The target is prephenate dehydrogenase from Paraferrimonas, possibly just one domain of it.

Target sequence: MATDTVLAQIRASLQTAYRQVHDADKTLEQLGQKGHANFGKIFKADQGFTAESNRFMPYLEEVVSDYDKLAASEQLDPEQLKPLVSKLGLLLNTLAQFKQQLSGAQKSQS

Starting minibinder: MSELTIEKVEEIYEEAKREFPEEFRRDPAGAYLFFALKLVQVMNQPNLSEEERRRVKRFFDEIWEKLMRALEESAEEEESQ

Every structure and outcome here is a computed prediction, not a measurement.

Q: Claim: a binder with D27N and V40Y and the starting design bind the target about equally. True or false?

A: False; the variant is predicted to bind far worse. The binder's loop residue D27 hydrogen-bonds to target T5, and its V40, in helix 3, rests against target S86 and G89. Losing the charge or crowding that close fit could each matter, but the variant cannot be placed reliably. The starting design remains the template, the one we build on.

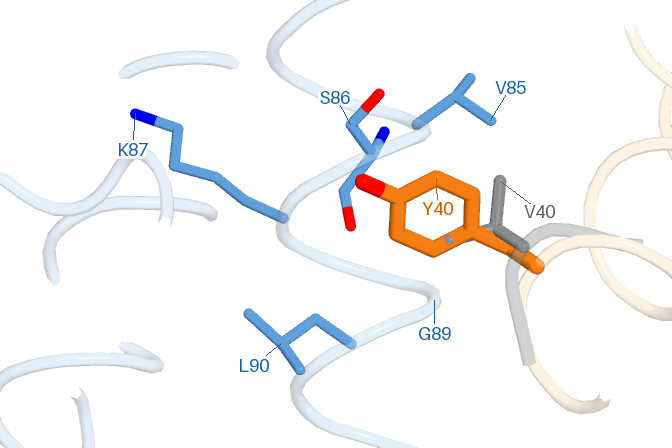
V40Y overlaid on the earlier pose near target S86 and G89, with the old side chain gray, the new one orange and target residues blue. Throughout, dashed lines are the polar contacts of just the one model drawn; only those that persist from model to model count as bonds in the text.

Q: What happens to binding with F60N and L71F?

A: It likely drops sharply, so the template stays. In the binder's helix 4, F60 lies against target K82 and L71 against target L76. One change removes a greasy ring and the other adds bulk. With no dependable model of the complex, neither can be singled out.

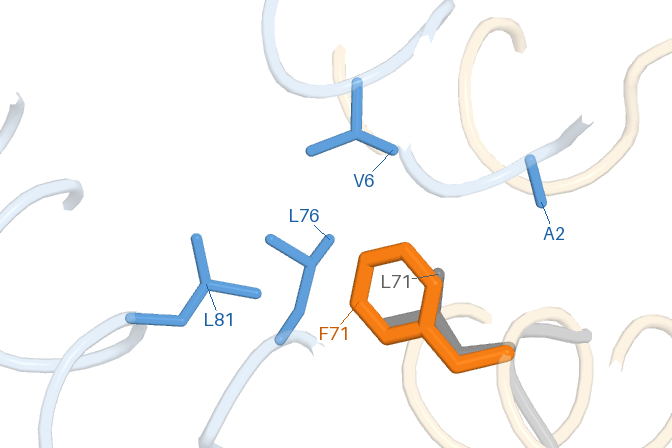
L71F overlaid on the earlier pose near target A2, V6, L76 and L81.

Q: Would you expect Q41E to help this binder engage the target?

A: No, it should hinder engagement, and we keep Q41. From helix 3, glutamine meets target G89, L92 and N93, whereas glutamate loses L92. The two are nearly the same shape, which suggests that a negative charge is unwelcome beside the target's leucine.

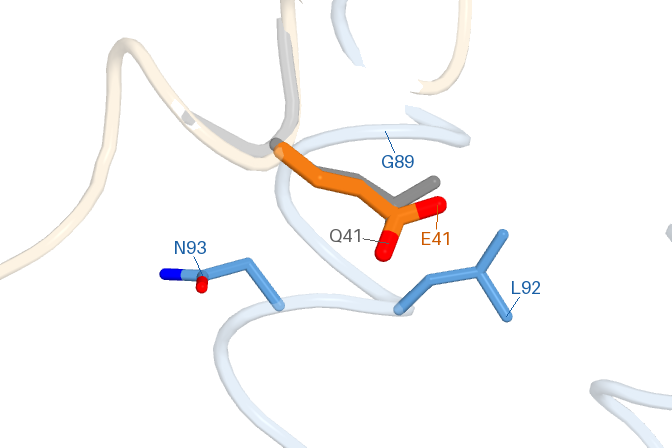
Q41E with target G89, L92 and N93.

Q: Hypothetically, would Q45L make this binder worse at binding the target or better?

A: Better, by prediction, and this becomes the template. The loop glutamine grazes target N93 and Q97, and leucine only grazes N93. The new contacts appear elsewhere: binder A29 meets target A2, and binder F34 meets target Q9. Leucine may help indirectly, by altering how the binder sits.

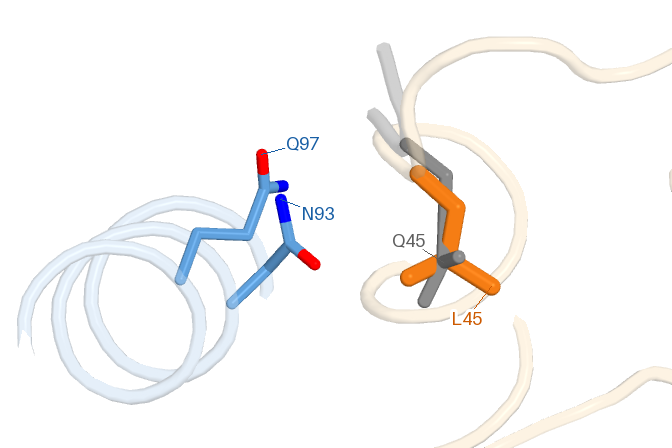
Q45L with target N93 and Q97.

Q: Claim: the L37I variant and the template bind the target about equally. True or false?

A: False; the variant is predicted to bind better, and I37 carries forward. In helix 3, leucine presses against target V85 and L88. Isoleucine touches them more lightly but also brushes target S13, G89 and L92. Its branched shape may suit this largely hydrophobic patch, though such faint contacts don't fully explain the gain.

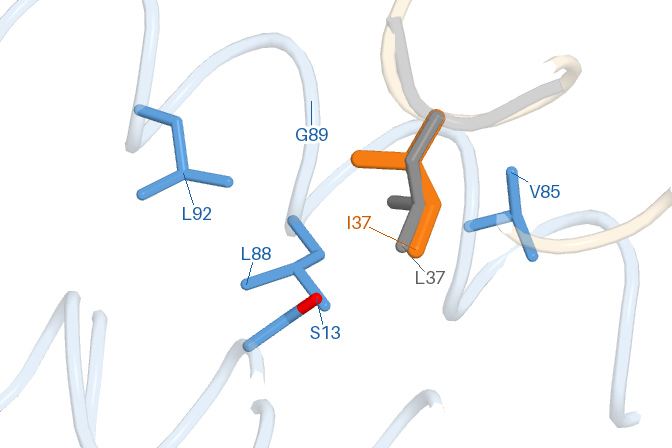
L37I with target S13, V85, L88, G89 and L92.

Q: What happens to binding with L45Y and W64Y?

A: It likely falls a long way, and both changes are dropped. Binder L45 only skims the target, but W64 in helix 4 covers target L81, K82 and V85. Tyrosine's smaller ring may not replace that broad surface. The variant has no trustworthy placement, however, and Y45 could also be responsible.

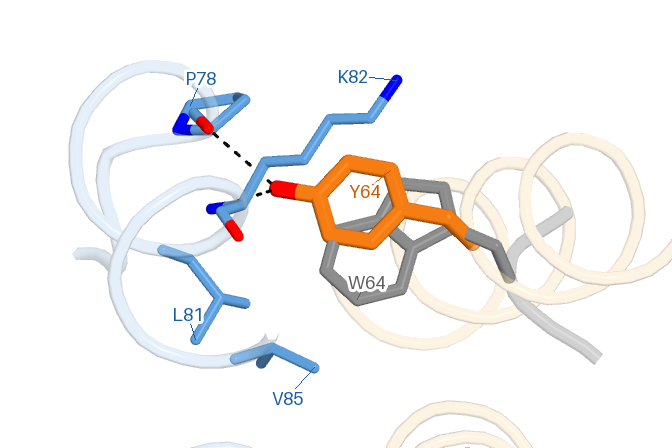
W64Y with target P78, L81, K82 and V85.

Q: Would you expect A70V and S74A to help this binder engage the target?

A: No, they should hinder engagement, so the template stands. Both helix 4 positions graze target A2 before and after, and position 74 loses a faint touch on target M1. These small differences don't explain much, though valine is generally less comfortable in a helix than alanine.

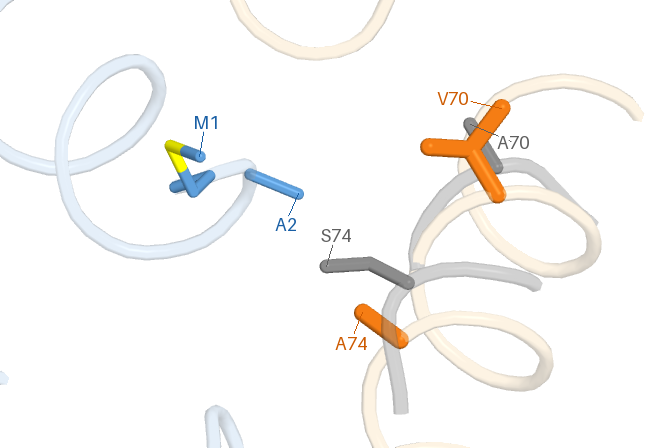
A70V and S74A with target M1 and A2.

Q: Hypothetically, would I12E and L33A make this binder worse at binding the target or better?

A: Better in the model, and both join the template. Position 12, in helix 1, has no consistent target contact either way. In helix 3, L33 reaches target V6, Q9 and I10. Alanine gives up I10, while binder I37 settles against target V85. A smaller side chain may let the helices nestle together, but E12 could contribute through the binder's own fold.

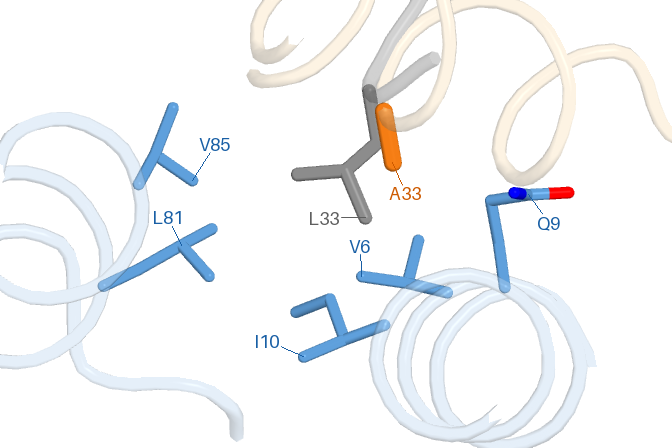
L33A with target V6, Q9, I10, L81 and V85.

Q: Claim: the I37P variant and the template bind the target about equally. True or false?

A: False; predicted binding is far worse, and I37 stays. Isoleucine now sits against target V85 and L88, while the proline variant finds no convincing position. Proline cannot donate a backbone hydrogen bond, so it probably distorts helix 3 as well as shrinking the hydrophobic contact.

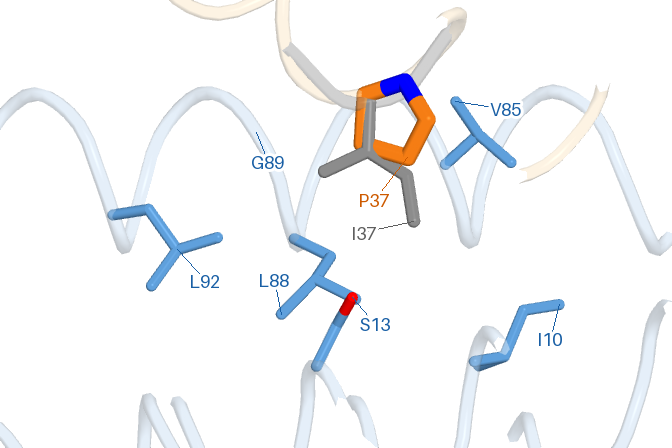
I37P overlaid on the earlier pose near target V85, L88, G89 and L92.

Q: What happens to binding in the G30I variant?

A: It likely goes down steeply, so glycine is kept. G30 in helix 3 skims target T5, V6 and Q9. Isoleucine makes firmer contact with Q9, but binder I37 loses its hold on target V85. The added bulk seems to act as a wedge between the helices.

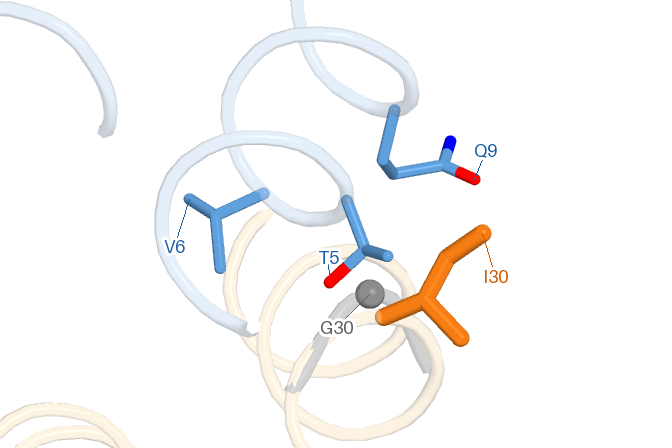
G30I with target T5, V6 and Q9.

Q: Would you expect P46V and L67R to help this binder engage the target?

A: No, they should hinder it greatly, and neither is kept. The binder's loop residue P46 leans on target Q97, and L67 in helix 4 brushes target V6 and L81. Valine could loosen the loop, and arginine brings charge into greasy surroundings. The modelled complex is too uncertain to tell which matters.

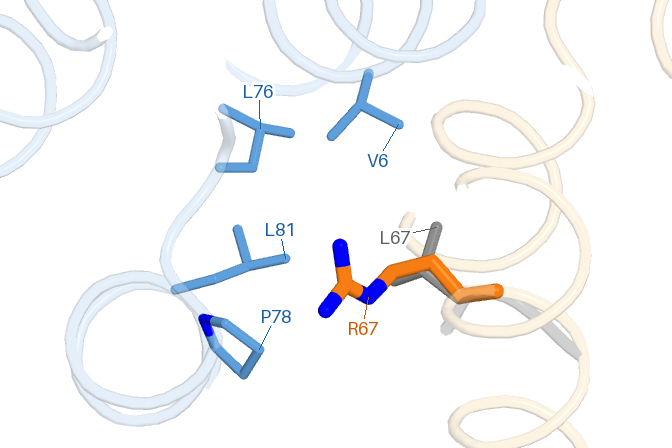
L67R overlaid on the earlier pose near target V6, L76, P78 and L81.

Q: Hypothetically, would V40T and A70G make this binder worse at binding the target or better?

A: Much worse, by prediction, leaving the template as it is. Threonine keeps valine's contacts with target S86 and G89, glycine still grazes target A2, and binder E78 even gains target M1. Contacts don't account for the loss. A hydroxyl in a snug spot, or a helix weakened by glycine, might.

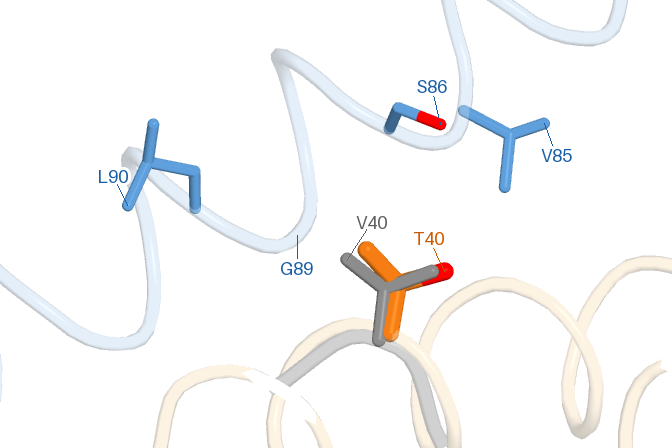
V40T with target V85, S86, G89 and L90.

Q: Claim: the variant with N44S and W64L and the template bind the target about equally. True or false?

A: False; the variant is expected to bind far worse and is set aside. N44 in helix 3 lies against target L90 and N93, with a backbone hydrogen bond to N93, while W64 spans target L81, K82 and V85. Both replacements are smaller and may leave gaps, but no reliable arrangement emerges to show this.

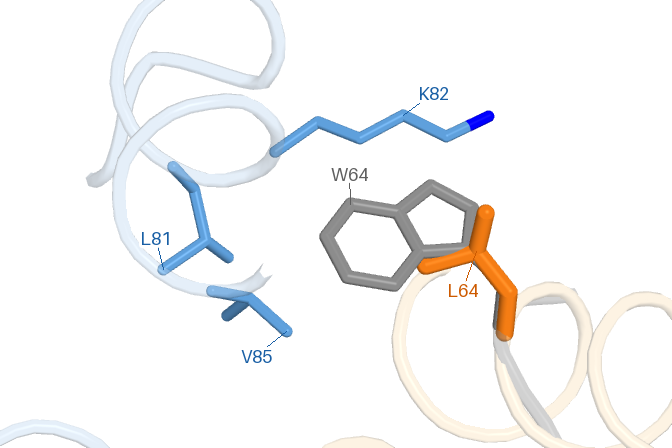
W64L overlaid on the earlier pose near target L81, K82 and V85.

Q: What happens to binding with A36M and L71I?

A: It likely drops heavily, so the template is unchanged. Position 36 in helix 3 only brushes target V85 with either residue. L71 meets target A2 and L76, but isoleucine keeps only L76. Binder I37 and W64 both lose target V85, though W64 gains target P78. Either change could be shifting the fit.

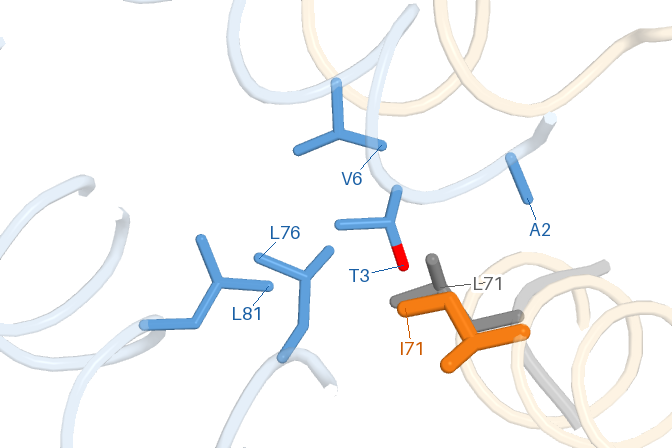
L71I with target A2, T3, V6, L76 and L81.

Q: Would you expect A36L and A75R to help this binder engage the target?

A: Yes, they should help, and this is the new template. L36 still just grazes target V85, but R75 in helix 4 turns alanine's faint touch on target Q75 into a solid contact. Binder V40 gains target V85, W64 trades target V85 for P78, and A33 loses target V6. Arginine's reach toward a polar loop residue is a plausible benefit, though leucine may share the credit.

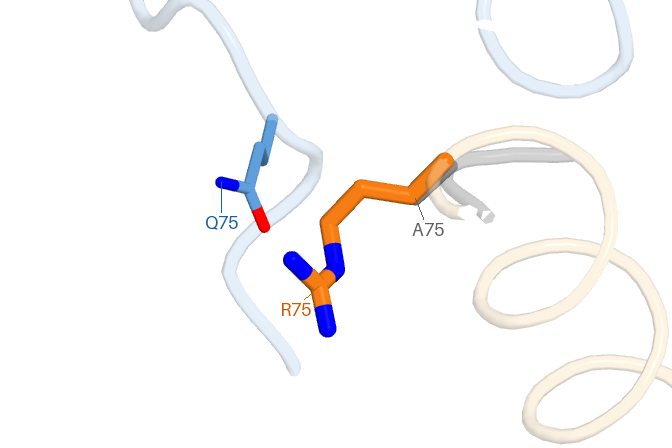
A75R with target Q75.

Q: Hypothetically, would L67I make this binder worse at binding the target or better?

A: Far worse in the model, so L67 stays. Leucine brushes target V6 and L81, and isoleucine only L81. Binder A33 gains target V6 and binder L36 gains target V85, so the contacts poorly explain the drop. Branching next to the backbone may disturb how helix 4 sits, even though the same swap is favorable at position 37.

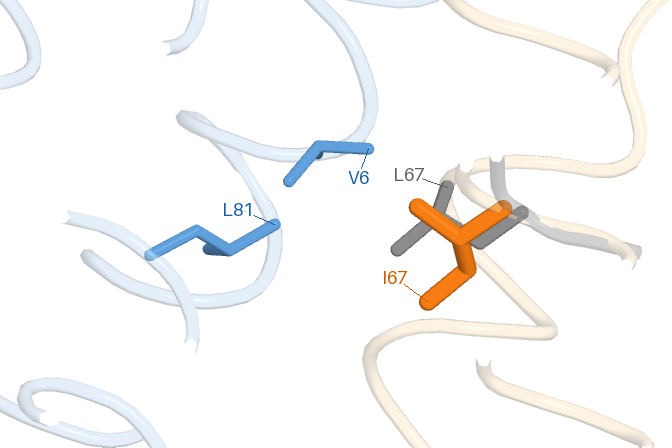
L67I with target V6 and L81.

The best design overall carries I12E, L33A, A36L, L37I, Q45L and A75R. It is predicted to bind far better than the start, with a confidently modelled interface.

Final minibinder: MSELTIEKVEEEYEEAKREFPEEFRRDPAGAYAFFLIKLVQVMNLPNLSEEERRRVKRFFDEIWEKLMRALEESREEEESQ

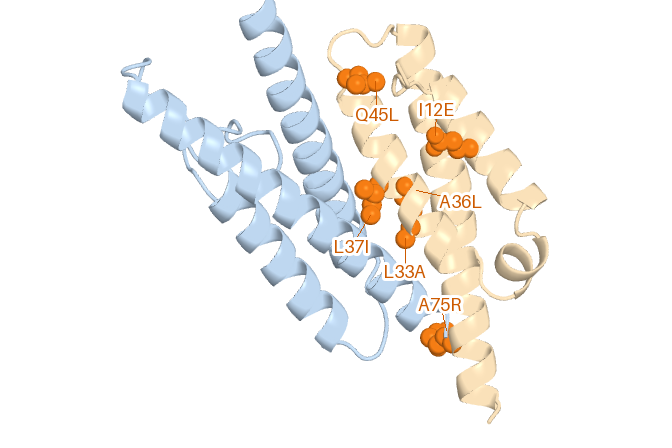
The final complex, with the target pale blue, the binder pale orange and side chains that differ from the start as orange spheres.

So what does this target want? The predictions favor a close fit from binder helix 3: hydrophobic I37 against target L88, compact V40 over target V85, S86 and G89, neutral Q41 reaching target L92, and N44 at target L90 and N93. Near target Q9, they favor little bulk at position 30 and accept alanine at 33, beside F34. At the edges, binder D27 hydrogen-bonds to target T5 and P46 meets target Q97, with leucine preferred over glutamine at 45.

From helix 4, the favored design offers hydrophobic side chains: W64 against target P78, L81 and K82, M68 against P78, L67 near L81, and L71 against A2 and L76. The long, polar R75 reaches target Q75.

The clearest things to avoid, each tested alone, are proline at binder position 37, isoleucine at 30 or 67, and glutamate at 41. Designs replacing V40, W64 or L71 also fare poorly in the predictions, but always alongside a second change, so those preferences are less certain.